Client: The target is the ribosomal processing cysteine protease Prp from Petrotogaceae: MIKVSFNLKKREIEIKGHANFDEYGKDIVCSAVSVLTQFIAEIVKSEKVGKYIKKDGYLKINWSKDEMIDKLANYLYYALISIEESYPDNLKVEVNSK

The starting nanobody is: QVQLVESGGGMVQPGGSLRLSCAASGFRIYRSAMSWVRRAPGKGPEWVSTIEVGGGDTYYADSVKGRFTISRDNAKNTLYLQMNSLKPEDTALYYCARELPFRSGPRAYDYWGQGTQVTVSS

The predicted pose of the binder on its target:
């Protein structure tokens, strides 16, 4: 199971877990989440508006207030909860407004 | 297709009560911060109340605090605004709106409905 946490005040996205089934290449949900989140992480770095920390089974993205990244993060959120609705055993999306 | 449909408006005397409903479809209402916004005749939009995502803290404009209560029913996918002690100044078209999670400015909404009219007069 992959857990994605959005912290609205910190402007932080934290992705934990991996295809813990040894089926990473076979789990299309894990692949889709990884591509979507890593795309945002690289944009944040390239635009020099934040940073990311990447480890095995872990990604954390932080950014400073920025209109483009905020918009992308909104799109990411709605894309991920759509995936979660179809695959609730594979993805959990959480939001914290504090 | 995200859709928000407001209902429950009407005419009421000062001091009266109304309960507005907002039926949501195309998303789960608990996944977003949801707001009530009103537009009085000849005026721009005025934020009324917000319920935050999840189990949701509630916030109110000073003009309605203590009189209005925002709530939601996740099973019915419906947002509510209980309006008590209504005043003529509360006369407006009331919209429910879905807030964007991240914003770089004032409250921003990506969807809202056609609104429901509330008229408070003697």
């Amino acid at each position: 199971m992959i857990k994605v946490s959005f912290n609205l005040k910190k402007r932080e996205i934290e992705i934990k877990g991996h295809a813990n089934f040894d089926e990473y290449g076979k789990d299309i949900v894990c692949s889709a989440v990884s591509v979507l989140t890593q795309f945002i992480a690289e944009i944040v770095k390239s635009e020099k508006v934040g940073k990311y920390i990447k480890k095995d089974g872990y990604l954390k993205i932080n950014w400073s207030k920025d209109e483009m990244i905020d918009k992308l993060a909104n799109y990411l959120y709605y894309a991920l909860i759509s995936i979660e609705e179809s695959y609730p055993d594979n993805l959990k999306v959480e939001v914290n407004s504090k | 297709q995200v859709q928000l449909v407001e209902s429950g408006g009407g005419m009421v005397q000062p001091g009266g009560s109304l309960r507005l409903s907002c039926a949501a479809s195309g998303f789960r209402i608990y996944r977003s911060a949801m707001s009530w916004v009103r537009r009085a005749p000849g005026k721009g939009p005025e934020w009324v109340s917000t319920i935050e995502v999840g189990g949701g803290d509630t916030y109110y404009a000073d003009s309605v605090k203590g009189r209005f209560t925002i709530s939601r029913d996740n099973a019915k996918n419906t947002l509510y605004l209980q309006m008590n002690s209504l005043k003529p100044e509360d006369t407006a078209l009331y919209y429910c709106a879905r807030e964007l999670p991240f914003r770089s400015g004032p409250r921003a909404y990506d969807y809202w409905g056609q609104g429901t009219q509330v008229t408070v007069s003697s």

How does it sit on the target?

Consultant: All structures and binding effects here are predicted, not measured. Numbering runs sequentially along each chain, without an antibody scheme.

In the binder's CDR3 loop, F102 nestles among target F6, L8, R11, W63, D70, A73 and N74, while P101 rests against target L8, N74, Y77 and Y78. In CDR1, R31 forms a salt bridge with target E84. In CDR2, V53 meets target V95, and D57 pairs with target K98.

Client: Round 1 makes the binder swaps S32F+L100P. What happens?

Consultant: Predicted binding is improved, and this becomes the best design so far. S32 hydrogen-bonds to target Y78, whereas F32 lies against target Y77, Y78 and I81. P100 makes less contact with target N74 than leucine does. Covering a hydrophobic patch and stiffening CDR3 could both help, but their effects aren't separated.

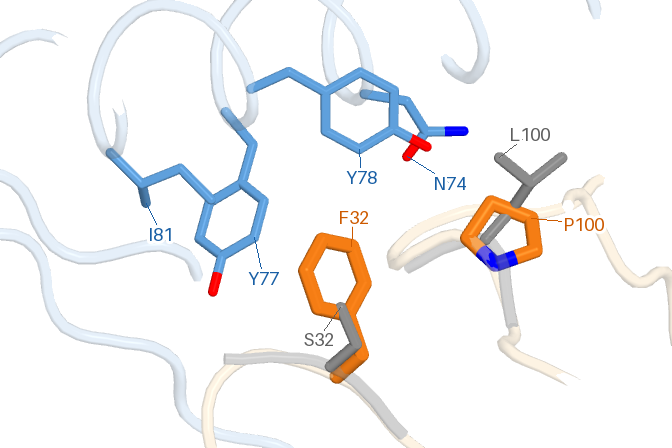
S32F+L100P near target N74, Y77, Y78 and I81, with old side chains gray, new ones orange and target residues blue. Only one of the repeated predictions is pictured each time, with dashes for its possible hydrogen bonds; the discussion ignores those that don't recur across predictions.

Client: Building on that, what does E52A+D57Y do in round 2?

Consultant: It is strongly disfavored by the calculation, with no reliable pose. The swaps remove two acids: D57, which pairs with target K98, and E52, which grazes target S97. Losing negative charge near that lysine is a plausible cause.

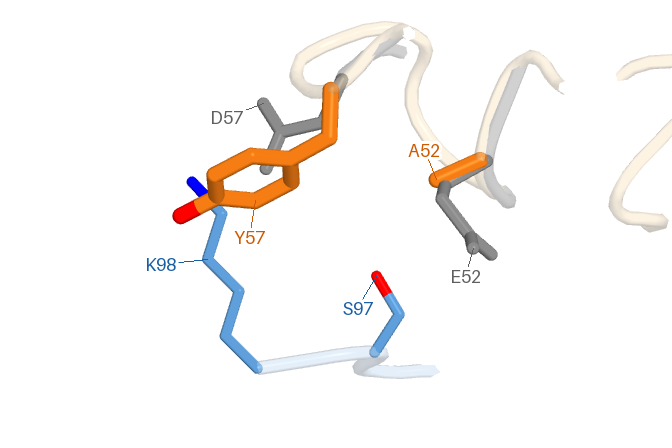
E52A+D57Y overlaid on the earlier pose, beside target S97 and K98.

Client: And R103M+S104Q in round 3?

Consultant: Predicted binding is essentially unchanged, so neither is kept. M103 loses the backbone hydrogen bond to target R11. Q104 trades serine's hydrogen bonds with target K65, D66, E67 and D70 for contact with target K71. Those bonds apparently add little overall.

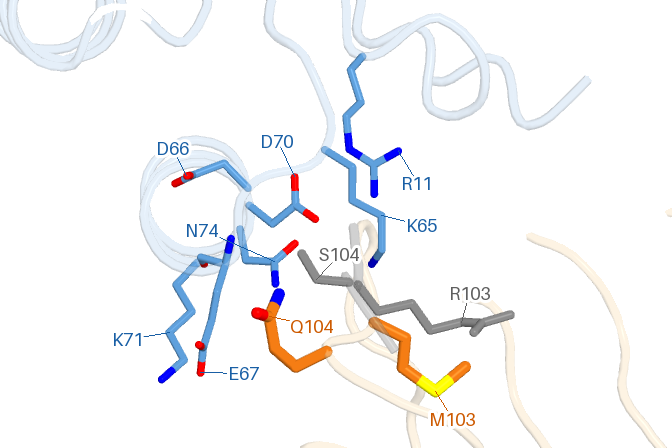
R103M+S104Q with target R11, K65, D66, E67, D70 and K71.

Client: How does round 4, E52L+P101Y, fare?

Consultant: It is predicted to bind far worse, and the binder can't be placed with confidence. P101 fits against target N74, Y77 and Y78, where tyrosine may be too bulky. E52L also removes a charge near target S97, so either swap could be responsible.

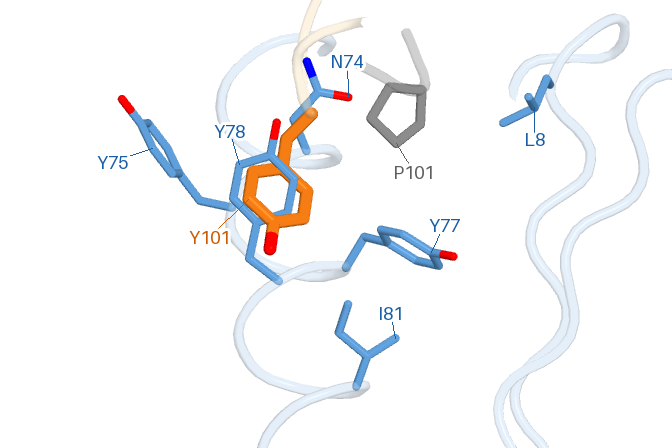
P101Y superimposed on the earlier pose, near target L8, N74, Y77 and Y78.

Client: What about F32L+R103Y in round 5?

Consultant: It is about level by the score and isn't adopted. L32 still covers target Y77 and Y78, though no longer I81. Y103 keeps the bond to target R11, which uses the binder's backbone and so needn't depend on arginine.

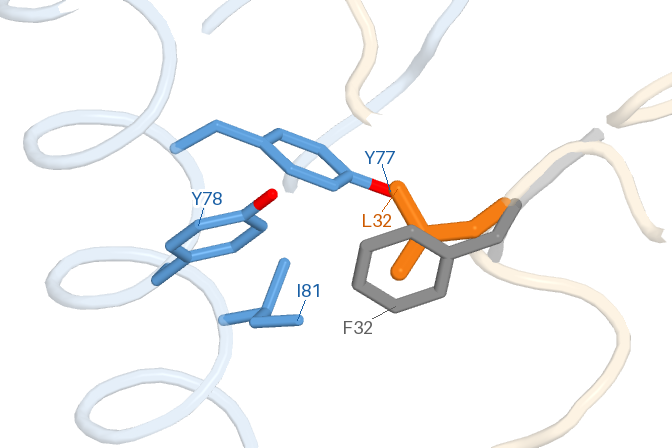
F32L beside target Y77, Y78 and I81.

Client: Round 6 is V53W+F102D. What is the result?

Consultant: Predicted binding is greatly reduced, and the pose changes. D102 leaves phenylalanine's pocket and only brushes target S82. W53 extends beyond valine's contact with target V95 to F6, L8, N74, Y77 and Y78. The cost of burying a charge in a largely hydrophobic pocket may drive this rearrangement, as may tryptophan's bulk.

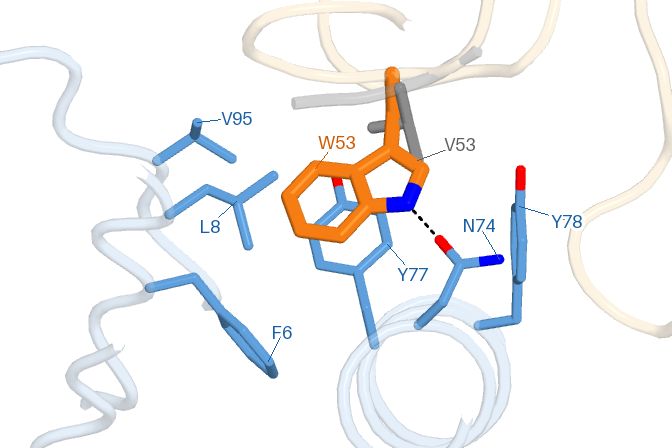
V53W near target F6, L8, N74, Y77, Y78 and V95, with the old binder laid onto the new pose.

Client: And round 7, P101I+S104R?

Consultant: It is far inferior by the score. I101 shifts from target Y78 toward F6 and L8. R104 exchanges serine's hydrogen bonds for a salt bridge with target E67, but approaches the positive target K71. Both repulsion and the loss of proline's rigidity could contribute.

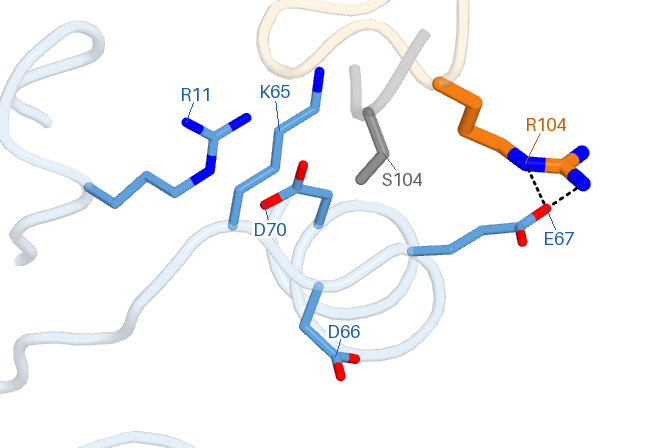
S104R among target R11, K65, D66, E67 and D70.

Client: What comes of S104N+D110E in round 8?

Consultant: The calculation has no real preference, so the best design so far stands. N104 touches target E67 without serine's hydrogen bonds, again suggesting they are dispensable. E110, a longer acid, preserves the hydrogen bond to target Y78.

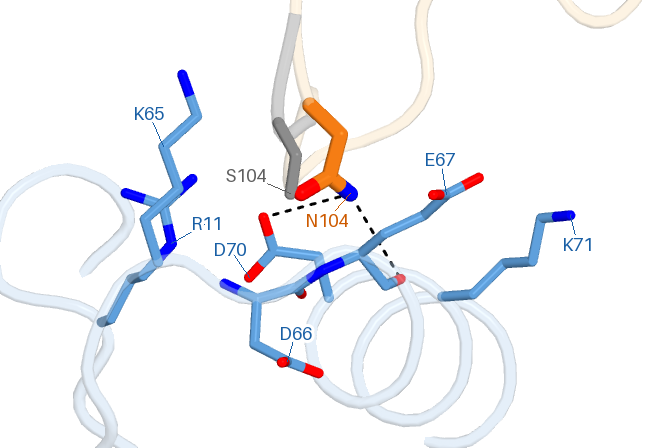
S104N alongside target K65, D66, E67, D70 and K71.

Client: How about F32W+G105Y in round 9?

Consultant: Predicted binding is reduced. W32 meets the same target residues as phenylalanine, and Y105, like glycine, only skims target K65. Elsewhere, binder P101 loses target Y78, and backbone bonds to target R11 and K65 disappear. Added bulk at either position may nudge CDR3 out of place.

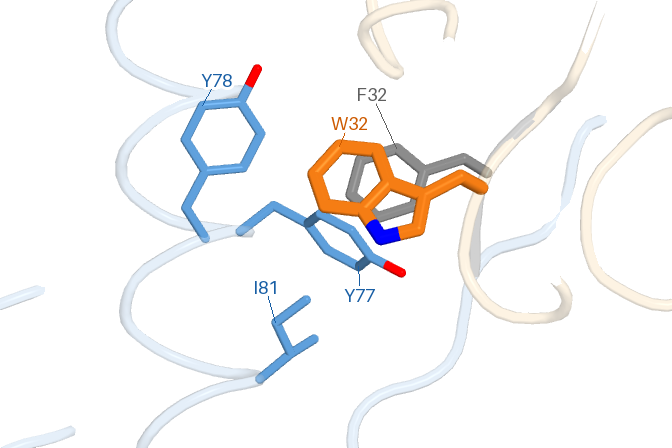
F32W against target Y77, Y78 and I81.

Client: Round 10 brings R31L+P100S. How does it compare?

Consultant: The calculation strongly disfavors it and gives no dependable pose. R31 bonds with target Y77, E84 and V93, and leucine cannot replace its salt bridge to E84. P100 has little target contact, though serine there might loosen the loop.

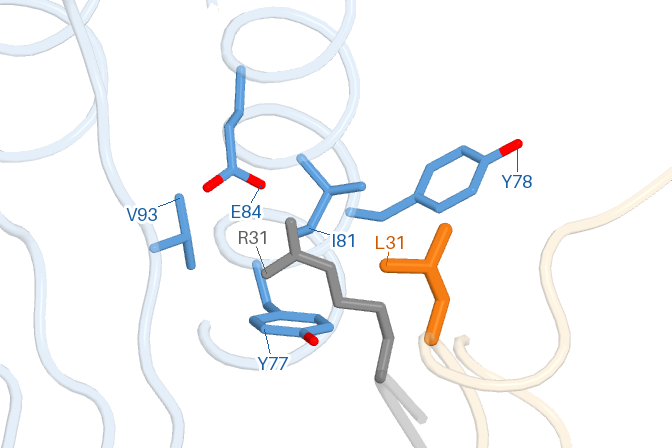
R31L with target Y77, Y78, I81, E84 and V93.

Client: And P101R+F102Y in round 11?

Consultant: This variant is predicted to bind much worse. Its placement is uncertain, so the new contacts are unknown. Arginine brings a long, charged chain where proline meets target Y77 and Y78, and tyrosine adds a hydroxyl to the ring beside target L8 and W63. Either might spoil a close fit.

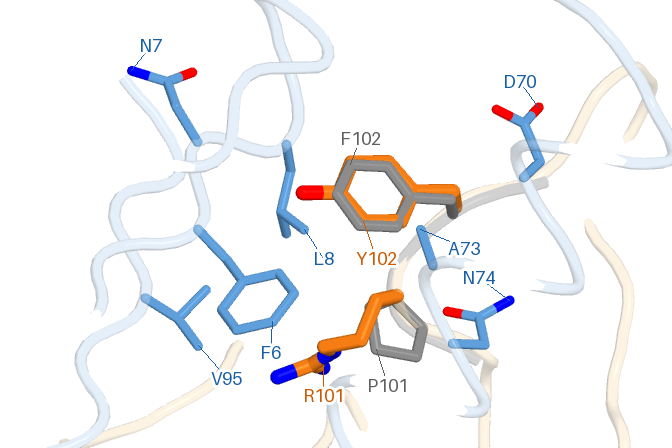
P101R+F102Y near target F6, L8, D70, A73 and N74.

Client: What does round 12, P100A+P101A, give?

Consultant: Predicted binding is sharply reduced. A100 remains at the edge of the interface. A101 touches target L8 and bonds through its backbone to target N74, but loses proline's contacts with target Y77 and Y78. That loss, or a floppier loop without either proline, could explain the drop.

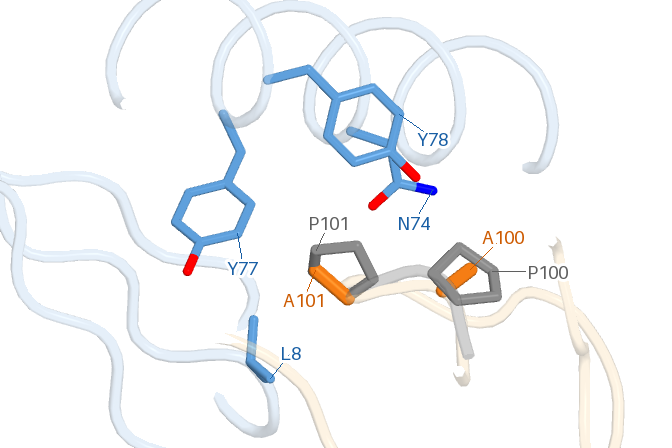
P100A+P101A beside target L8, N74, Y77 and Y78.

Client: Round 13 pairs R31I+F102L. What follows?

Consultant: It is much inferior by the score, and no trustworthy pose emerges. I31 has no charge to offer target E84, and L102 has less surface to fill the pocket around target F6 and W63. Their shares of the loss can't be distinguished.

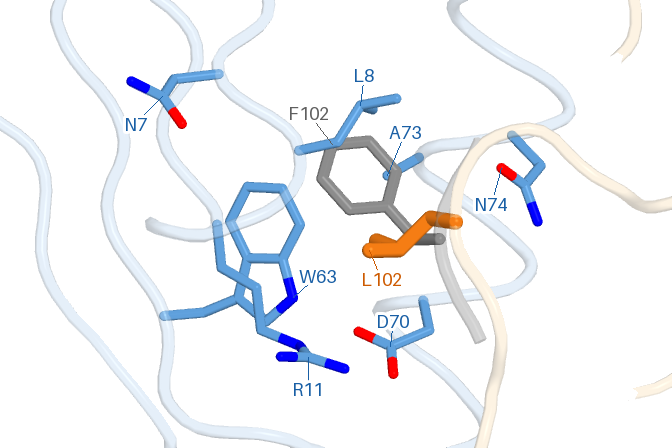
F102L amid target L8, R11, W63, D70, A73 and N74.

Client: What about F102I+R103Y in round 14?

Consultant: It is heavily disfavored by the calculation. I102 keeps the backbone bond to target N74 and still touches target L8, W63 and D70, but loses F6, R11 and A73. Y103 loses its bond to target R11. Since R103Y is tolerated in round 5, poor pocket filling is the likelier cause.

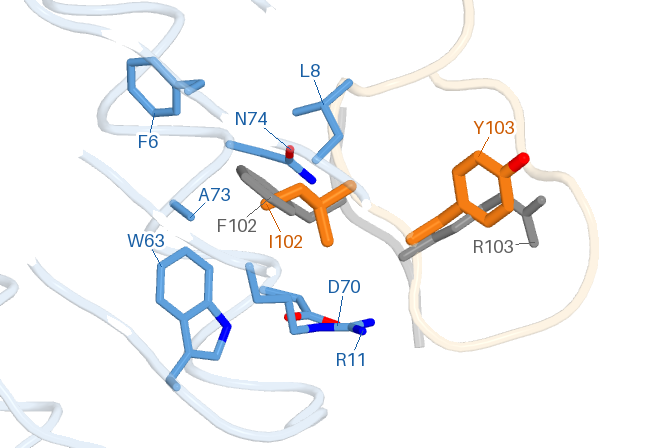
F102I+R103Y with target F6, L8, R11, W63, D70, A73 and N74.

Client: And round 15, F32M+S104R?

Consultant: That pair is predicted to bind worse. M32 retains target Y78 but loses Y77 and I81, while R104 again replaces serine's hydrogen bonds with a salt bridge to target E67. Thinner hydrophobic coverage may matter, though both variants carrying R104 fall behind.

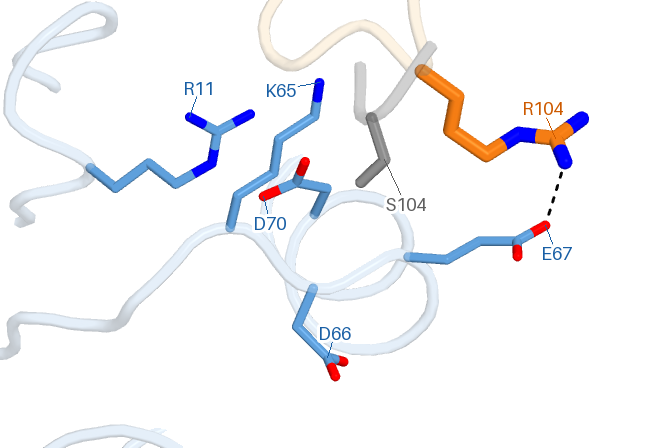
S104R next to target R11, K65, D66, E67 and D70.

Client: How does G55D+A108E do in round 16?

Consultant: It is favored by the calculation and becomes the best design so far. Neither position has a steady target contact before or after, and binder S104 actually loses some, so the contacts don't explain the gain. Longer-range attraction to the target's positive residues is one possibility.

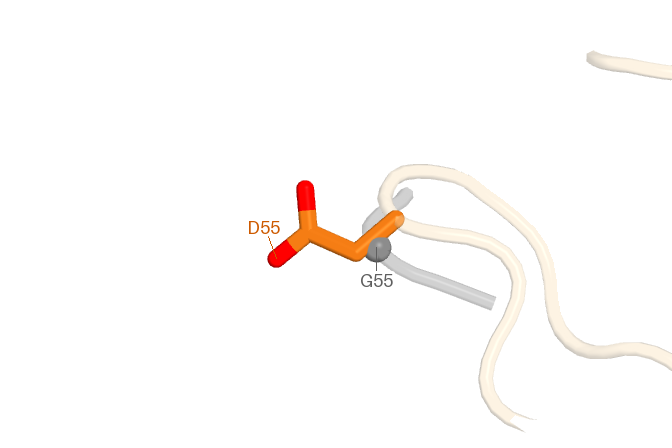
G55D, with no target residue close enough to be drawn.

Client: With those carried forward, what does R28Y+R31L do in round 17?

Consultant: Predicted binding is greatly reduced. Binder position 28 only grazes target E85 either way. L31 keeps the backbone bond to target Y77 and contact with target I81, but loses the salt bridge to target E84 and the hydrogen bond to target V93's backbone. Those losses probably account for much of the drop.

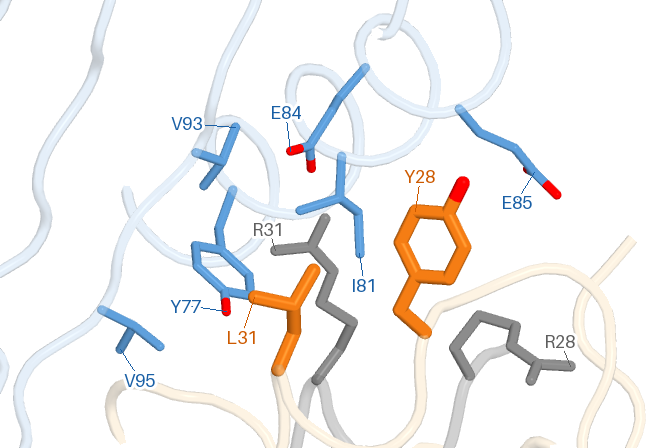
R28Y+R31L near target Y77, I81, E84, E85 and V93.

Client: And R31K+A33G in round 18?

Consultant: It is superior by the score, so both swaps join the best design so far. K31, still positive, reproduces arginine's contacts with target Y77, I81, E84 and V93. Binder position 33 makes no steady contact as either residue. Glycine might let CDR1 settle differently, but the contacts offer no explanation.

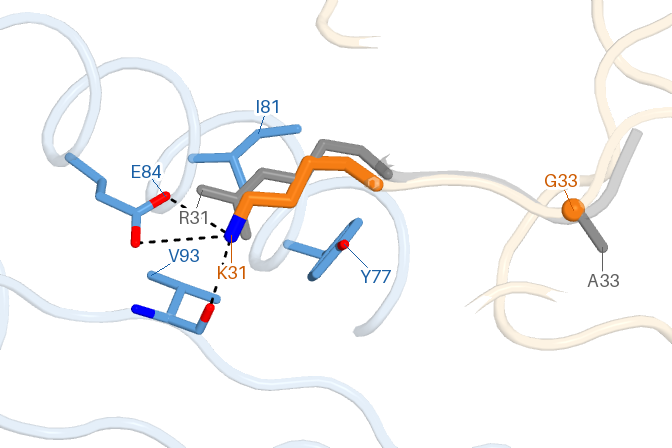
R31K+A33G with target Y77, I81, E84 and V93.

Client: From there, what does K31R+R103K do in round 19?

Consultant: Predicted binding is about unchanged, and the pair isn't kept. R31 makes the same contacts as lysine, and K103 retains the backbone bond to target R11. This hints that A33G contributes to the previous gain, though no variant isolates it.

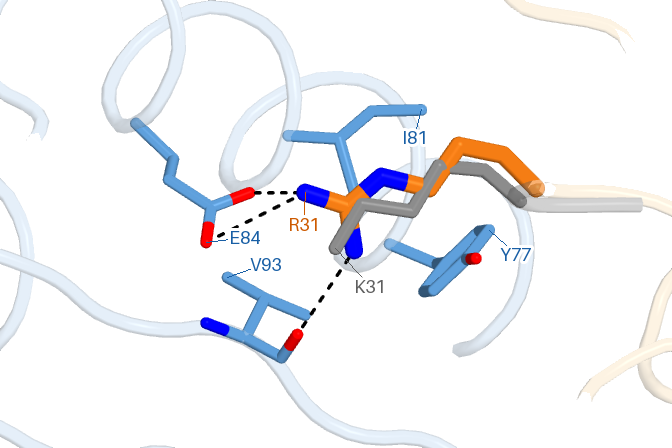
K31R beside target Y77, I81, E84 and V93.

Client: Which design comes out best overall?

Consultant: The one from round 18, carrying R31K+S32F+A33G+G55D+L100P+A108E: QVQLVESGGGMVQPGGSLRLSCAASGFRIYKFGMSWVRRAPGKGPEWVSTIEVGDGDTYYADSVKGRFTISRDNAKNTLYLQMNSLKPEDTALYYCAREPPFRSGPREYDYWGQGTQVTVSS

It is predicted to bind far better than the start, with a confidently modelled interface. In this model, binder E52 and D55 join D57 in forming salt bridges with target K98, a possible reason for the gain in round 16.

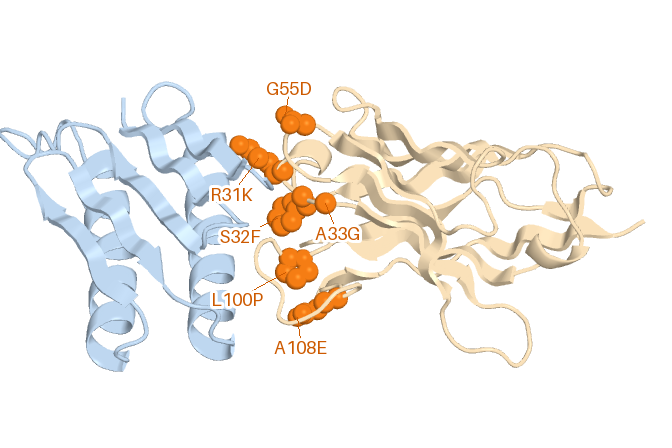
The whole final complex, with the target pale blue, the binder pale orange and side chains that differ from the start as orange spheres.

Client: So what does this target want from a binder?

Consultant: The predictions favor a CDR3 with proline at 101, against target N74, Y77 and Y78, and phenylalanine at 102, filling the pocket around target F6, L8 and W63. In CDR1, they favor lysine or arginine at 31 for target E84, and a hydrophobic side chain such as phenylalanine or leucine at 32 to cover target Y77 and Y78. In CDR2, they favor acids around target K98. Binder G33, P100 and E108 belong to favored pairs, but their individual roles remain uncertain.

Binder position 103 tolerates varied side chains, and 104 accepts serine, asparagine or glutamine. The calculations argue against replacing binder P101 or F102, removing the positive charge at 31 or stripping the CDR2 acids, and less firmly against arginine at 104 or extra bulk at 32 and 105. Because every swap comes paired with another, these preferences for single positions are inferences.